# Substitutions in an antibody Fv against a YqcC-like protein

The target is a YqcC-like domain-containing protein from Gammaproteobacteria.

Target sequence: MSTKHQQLPLLLNALTTALRASNLWQIEQPSTSALASRQPFCIDTLSFAQWLQFIFIEKMQEMLKKNLALPTQISLCPMAEEAFKEKGNTAAELINVIADIDELLSGKREQHLYVR

Starting Fv, with each chain numbered sequentially: VH: QVQLVQSGAEVKKPGASVKVSCKASGYTSTISPVSWVRQAPGQGIEWMGWIRPYSGNTNYAQKVQGRVTMTTDRSTSTAYMDLRSLRSDDTAVYYCARPGSKHESGPFNGFAMGVWGQGTTVTVSS VL: DVVMTQSPLSLPVTLGQPASISCRSSQSLEIWVGLTGLNWFQQRPGQSPRRLIYKASDRSSGVPDRFSGSGSGTDFTLKISRVEAEDVGFYYCMQTGERPYTFGGGTKVEIK

All structures and binding outcomes described here come from computation, and none has been measured.

## 1. H:Arg52 and L:Leu35

The starting design is the first incumbent, or best design so far; H: and L: mark its heavy and light chains, and unprefixed residues belong to the target. This variant changes H: arginine 52 to asparagine and L: leucine 35 to methionine. H:Arg52, in CDR-H2, forms a salt bridge with Glu110, hydrogen-bonds to Ser75 and rests against Pro78. L:Leu35, in CDR-L1, grazes Phe41.

Modeling suggests that the binder loses much of its affinity, so the incumbent stays. No reliable bound structure emerges. Short, neutral asparagine cannot keep the salt bridge, a likely cause, although the methionine may contribute.

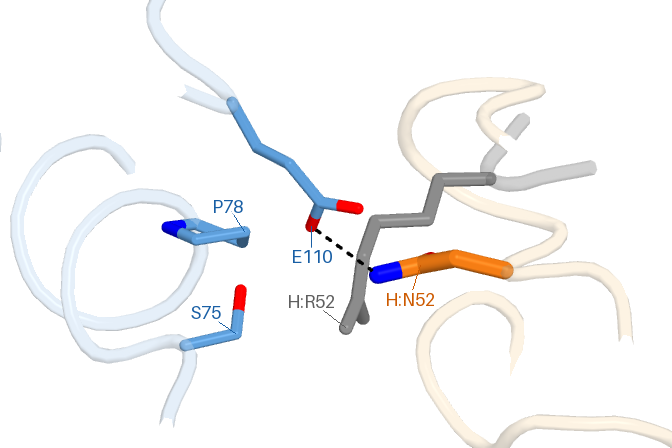
H: arginine 52 to asparagine near Ser75, Pro78 and Glu110, with the old side chain gray, the new one orange and target residues blue. Throughout, dashed lines are the polar contacts of just the one model drawn; the text goes by what most predictions agree on, which may be fewer bonds.

## 2. H:Phe108

The substitution is H: phenylalanine 108 to leucine, in CDR-H3. The original ring lies against Phe41, Trp51 and Ile74.

According to the structural model, binding decreases sharply, and the variant is dropped. Its position on the target is uncertain. Leucine is also hydrophobic, so this partly aromatic patch probably needs the size and flat face of a ring.

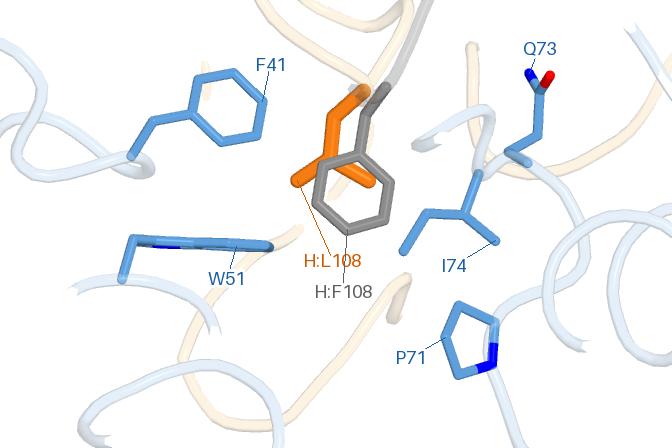
H: phenylalanine 108 to leucine, with Phe41, Trp51, Pro71, Gln73 and Ile74.

## 3. H:Phe111 and L:Leu35

Here H: phenylalanine 111 to aspartate accompanies L: leucine 35 to aspartate. H:Phe111, in CDR-H3, leans on Pro40, while L:Leu35 brushes Phe41.

The binder bearing both is predicted to stick less well than the incumbent and is set aside. Neither aspartate keeps a steady contact. H:Pro107 leaves Leu76 and Met79, and H:Phe108 trades Phe41 for Pro71. New contacts, including a salt bridge from L:Asp58 to Arg38, evidently do not compensate. Placing charges beside the nonpolar Pro40 and Phe41 plausibly unsettles CDR-H3.

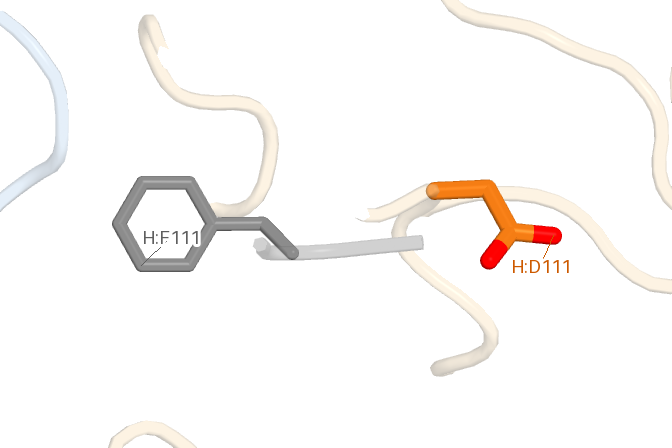
H: phenylalanine 111 to aspartate, with the old binder laid onto the new pose and no target residue near enough to draw.

## 4. H:Arg52 and H:Tyr54

This variant combines H: arginine 52 to isoleucine with H: tyrosine 54 to aspartate. The arginine engages Ser75, Pro78 and Glu110, and the tyrosine meets His112.

With these substitutions, modeled binding appears greatly diminished, and neither is kept. The model cannot place the complex with confidence. Isoleucine forfeits the salt bridge, and aspartate may be repelled by nearby Glu81 and Glu110. Both variants lacking H:Arg52 fare badly, though neither tests that loss alone.

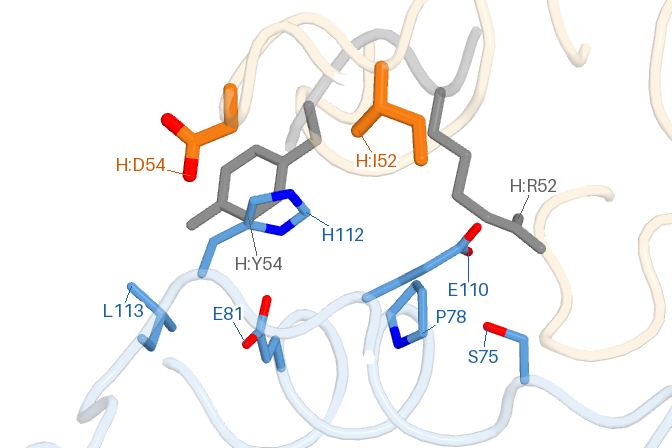
H: arginine 52 to isoleucine and H: tyrosine 54 to aspartate, with Ser75, Pro78, Glu81, Glu110 and His112.

## 5. H:Ser55 and H:Ser105

The substitutions are H: serine 55 to glycine and H: serine 105 to threonine. H:Ser55, in CDR-H2, sits against His112, and H:Ser105, in CDR-H3, just reaches Phe41.

Affinity is expected to increase, making this variant the incumbent. H:Gly55 only skims His112, and H:Thr105 brushes Ile43. The notable change is in H:Tyr54, which leaves His112, settles against Pro78 and Glu81, and hydrogen-bonds to the glutamate. Glycine's flexible backbone may permit this shift, but the two substitutions are not tested separately.

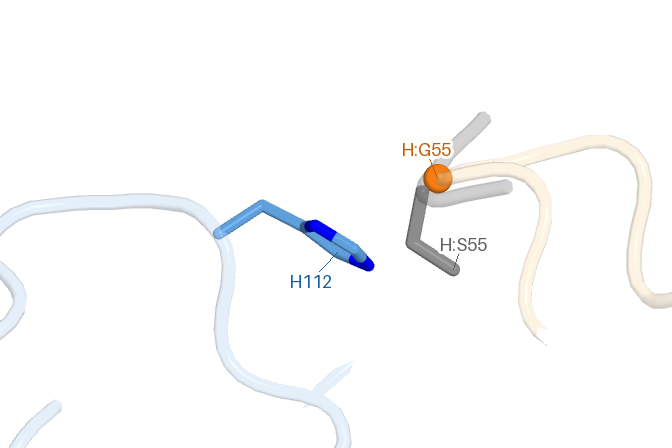
H: serine 55 to glycine, with His112.

## 6. H:Asn57 and H:Thr105

Next come H: asparagine 57 to histidine and H: threonine 105 to phenylalanine. H:Asn57, in CDR-H2, contacts Glu110 and hydrogen-bonds to His112, whereas H:Thr105 has only its light contact with Ile43.

In this variant, the computed interaction is severely weakened, and the incumbent stands. No dependable binding arrangement is found. Both replacements are bulkier, so either might crowd the interface, and histidine may miss the asparagine's hydrogen bond.

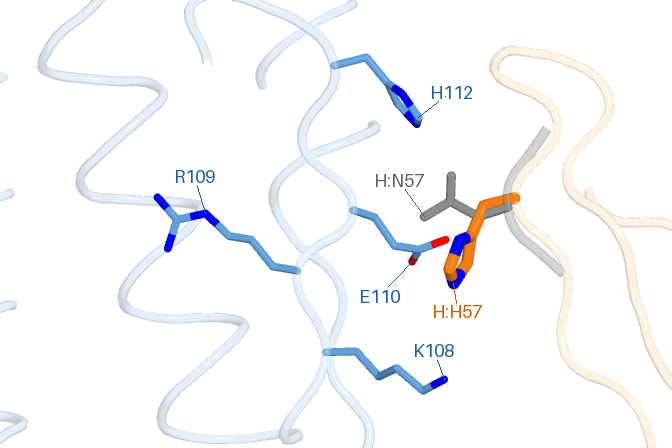
H: asparagine 57 to histidine, laid onto the earlier design's pose, with Lys108, Arg109, Glu110 and His112.

## 7. L:Arg99

The substitution is L: arginine 99 to aspartate, in CDR-L3. In the incumbent, the arginine makes only glancing contact with Gln73 and Lys108.

Modeling suggests that the binder gains affinity, and this variant takes over. L:Asp99 grazes Gln73, while neighboring L:Glu98 now rests against it. No new salt bridge appears, but swapping a positive charge for a negative one may relieve repulsion from Lys108.

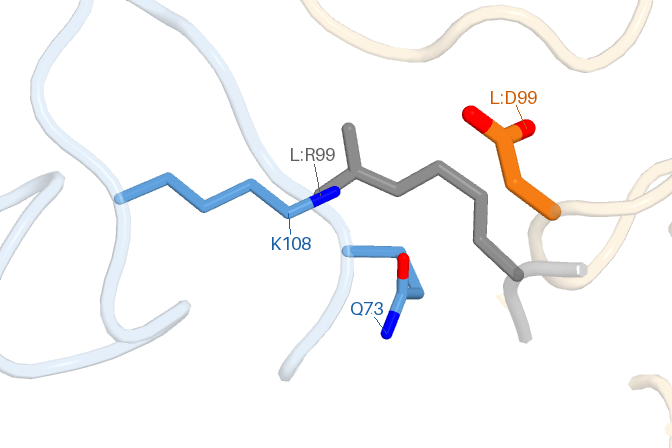
L: arginine 99 to aspartate, with Gln73 and Lys108.

## 8. H:Pro33 and H:Asn109

This variant pairs H: proline 33 to arginine, in CDR-H1, with H: asparagine 109 to proline, in CDR-H3. Neither original residue touches the target consistently.

According to the structural model, binding increases, and both substitutions enter the incumbent. H:Pro109 lies against Gln73, while H:Arg33 makes no steady contact. H:Phe108 regains contact with Trp51 and L:Trp32 reaches Met63, although H:Asn57 loses a hydrogen bond to Glu110. Proline may stiffen CDR-H3 in a suitable shape, but an indirect effect of the arginine remains possible.

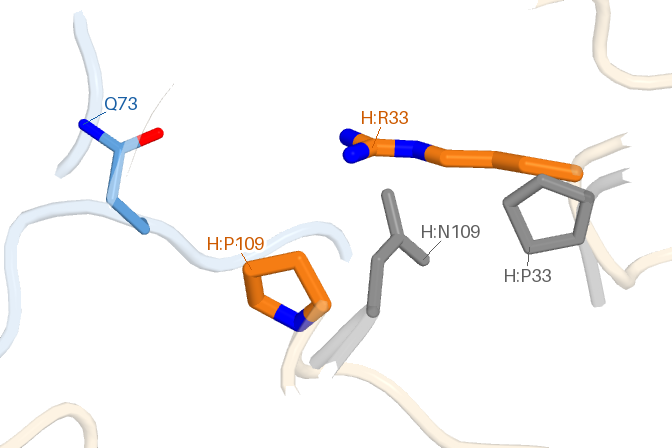
H: asparagine 109 to proline and H: proline 33 to arginine, with Gln73.

## 9. L:Val33 and L:Leu35

CDR-L1 receives L: valine 33 to proline and L: leucine 35 to isoleucine. The valine skims Lys59 and Met63, and the leucine now rests on Phe41.

The binder bearing this pair is predicted to stick about as well as the incumbent, which remains. L:Pro33 settles against Met63, but L:Ile35 loses steady contact with Phe41. A gain and a loss may cancel, or both contacts may matter little.

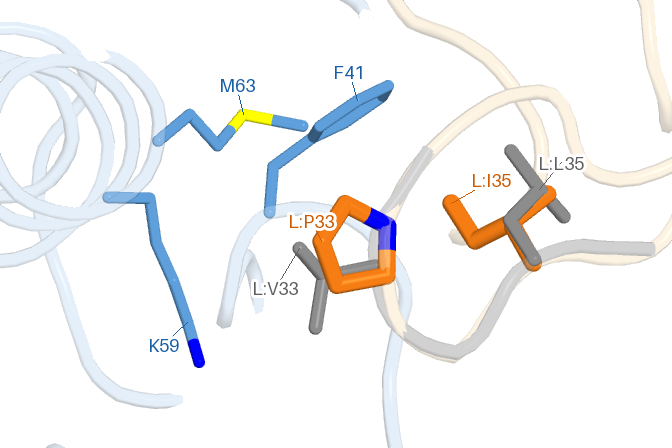
L: valine 33 to proline and L: leucine 35 to isoleucine, with Phe41, Lys59 and Met63.

## 10. H:Gly106 and H:Phe108

The substitutions are H: glycine 106 to leucine and H: phenylalanine 108 to methionine. The glycine lightly touches Phe41 and Met79, and the ring nestles among Phe41, Trp51, Pro71 and Ile74.

In their presence, predicted binding appears much diminished, and the variant is discarded. H:Leu106 meets Phe41, Ile43 and Met79, but H:Met108 retains only Phe41. H:Pro107 loses Trp51 and its backbone hydrogen bond with Ser75, and H:His103 leaves Ile43. The leucine may wedge the loop outward, while losing the ring probably hurts as it does in variant 2.

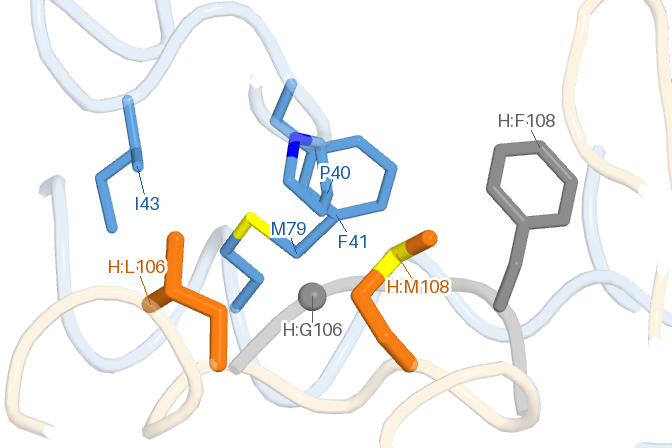
H: phenylalanine 108 to methionine and H: glycine 106 to leucine, with the old binder laid onto the new pose near Pro40, Phe41, Ile43 and Met79.

## 11. H:Phe111

This variant changes H: phenylalanine 111 to tyrosine. The existing ring covers Pro40 and Phe41.

Affinity is expected to stay about the same, so phenylalanine is retained. Tyrosine makes the same contacts, suggesting that the ring does the work and the hydroxyl is merely tolerated.

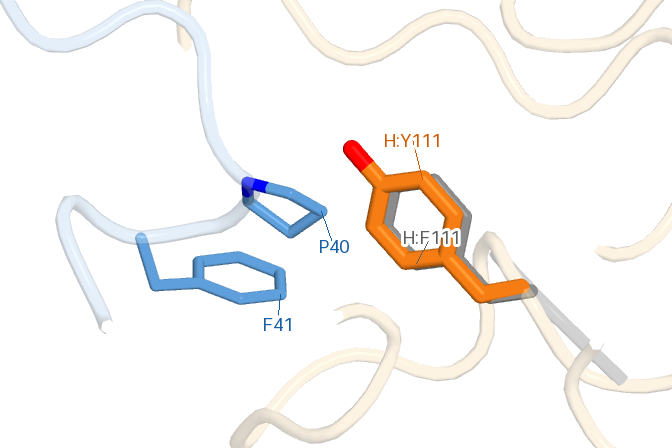
H: phenylalanine 111 to tyrosine, with Pro40 and Phe41.

## 12. L:Glu98

The substitution is L: glutamate 98 to valine, in CDR-L3, where the glutamate now only brushes Gln73.

In this variant, the modeled interaction is essentially preserved, and the incumbent is unchanged. Valine brushes Gln73 too. Such a marginal contact seems indifferent to the loss of charge.

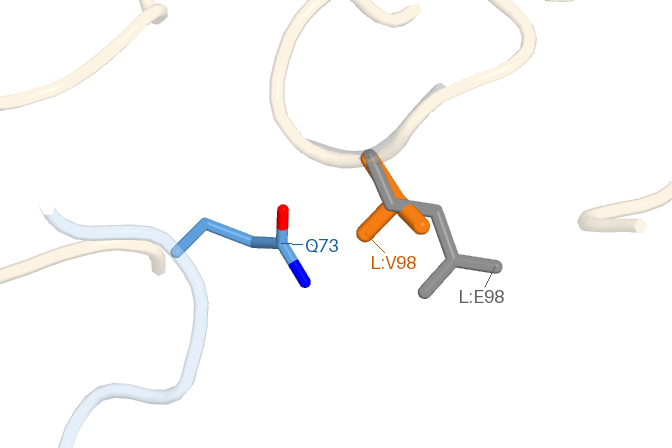
L: glutamate 98 to valine, with Gln73.

## 13. L:Leu35 and L:Gly97

Here L: leucine 35 to proline joins L: glycine 97 to valine. The leucine contacts Phe41, and the glycine, in CDR-L3, grazes Gln73.

Modeling suggests a large loss of affinity, and neither substitution is carried forward. Both new residues keep their predecessors' contacts, which therefore do not explain the result. Adding proline and removing glycine both restrict the backbone, so either could strain its loop.

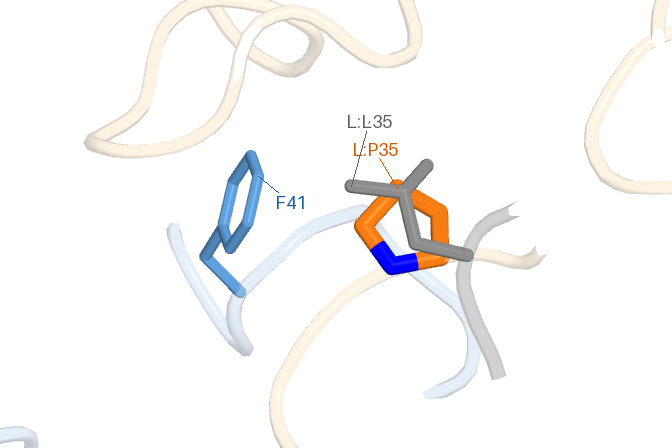
L: leucine 35 to proline, with Phe41.

## 14. H:Pro107 and L:Asp99

This variant combines H: proline 107 to asparagine with L: aspartate 99 to threonine. H:Pro107 fits among Phe41, Trp51, Leu76 and Met79 and shares a backbone hydrogen bond with Ser75. L:Asp99 just reaches Lys108.

According to the structural model, binding decreases steeply, so the incumbent holds. The bound geometry is unresolved. Putting polar, more flexible asparagine in a hydrophobic pocket is the likelier cause, though removing the charge near Lys108 may add to it.

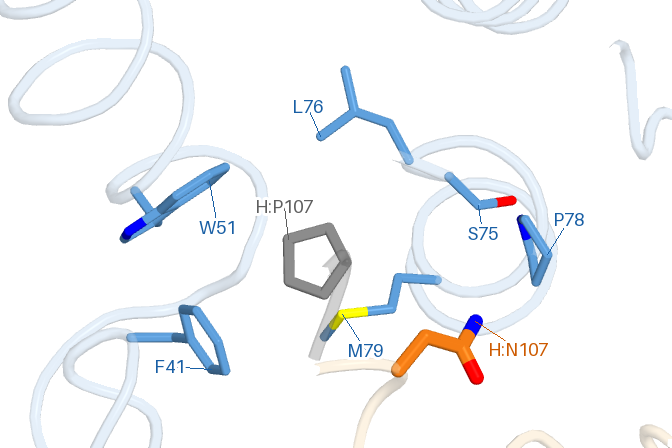
H: proline 107 to asparagine, laid onto the earlier design's pose, with Phe41, Trp51, Ser75, Leu76, Pro78 and Met79.

## 15. H:Trp50 and H:His103

The substitutions are H: tryptophan 50 to tyrosine and H: histidine 103 to leucine. H:Trp50, in CDR-H2, skims Glu110, and H:His103, in CDR-H3, lies against Gln39 and Ile43.

The binder bearing both is predicted to stick less well than the incumbent and is not kept. H:Tyr50 has no steady contact, and H:Leu103 keeps Ile43 but loses Gln39. Histidine may suit this partly polar edge better, or the larger tryptophan may support neighboring loops.

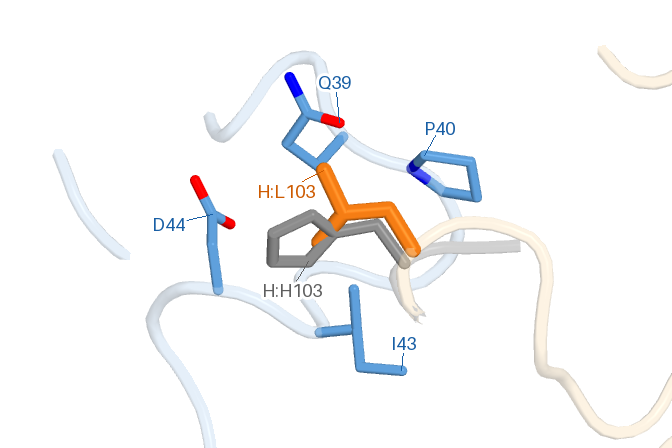
H: histidine 103 to leucine, with Gln39, Pro40, Ile43 and Asp44.

## The resulting design

Variant 8 is the best overall, with a confidently modeled interface and far better predicted binding than the start. It carries H:Arg33, H:Gly55, H:Thr105, H:Pro109 and L:Asp99.

Final Fv: VH: QVQLVQSGAEVKKPGASVKVSCKASGYTSTISRVSWVRQAPGQGIEWMGWIRPYGGNTNYAQKVQGRVTMTTDRSTSTAYMDLRSLRSDDTAVYYCARPGSKHETGPFPGFAMGVWGQGTTVTVSS VL: DVVMTQSPLSLPVTLGQPASISCRSSQSLEIWVGLTGLNWFQQRPGQSPRRLIYKASDRSSGVPDRFSGSGSGTDFTLKISRVEAEDVGFYYCMQTGEDPYTFGGGTKVEIK

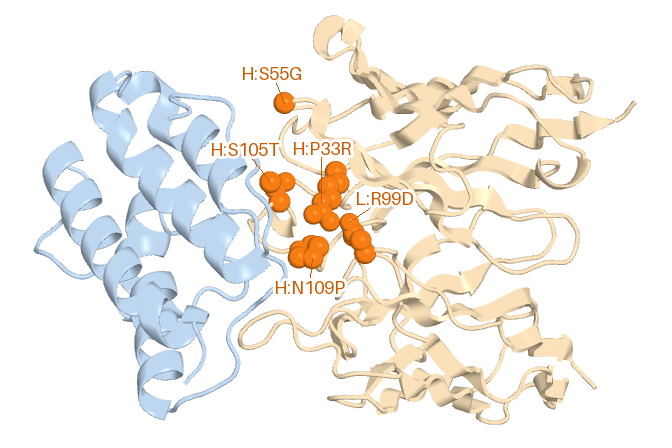
The final complex, with the target pale blue, the binder pale orange and side chains that differ from the start as orange spheres.

## What this target wants from a binder

The predictions favor a nonpolar CDR-H3 core against the patch around Phe41 and Trp51: proline at H:107 with its backbone bonded to Ser75, phenylalanine at H:108, and phenylalanine or tyrosine at H:111 over Pro40. L:Trp32 spans Trp51, Phe56, Lys59, Met60, Met63 and Pro71, and H:Ile31 covers Pro78, Met79 and Glu82, although neither is varied here.

Around this core, they favor polar partners: H:Arg52 for Glu110, H:Tyr54 for Glu81, H:Asn57 for His112 and H:His103 near Gln39. The predicted gains come from the margins, through aspartate at L:99 near Lys108 and the pairs H:Gly55 with H:Thr105 and H:Arg33 with H:Pro109.

The clearest thing to avoid is replacing the H:108 ring with an aliphatic side chain. Paired substitutions also caution against losing H:Arg52 or H:Pro107, placing acidic residues beside Pro40 and Phe41, adding large side chains at H:105 or H:106, and restricting the backbone at L:35 or L:97.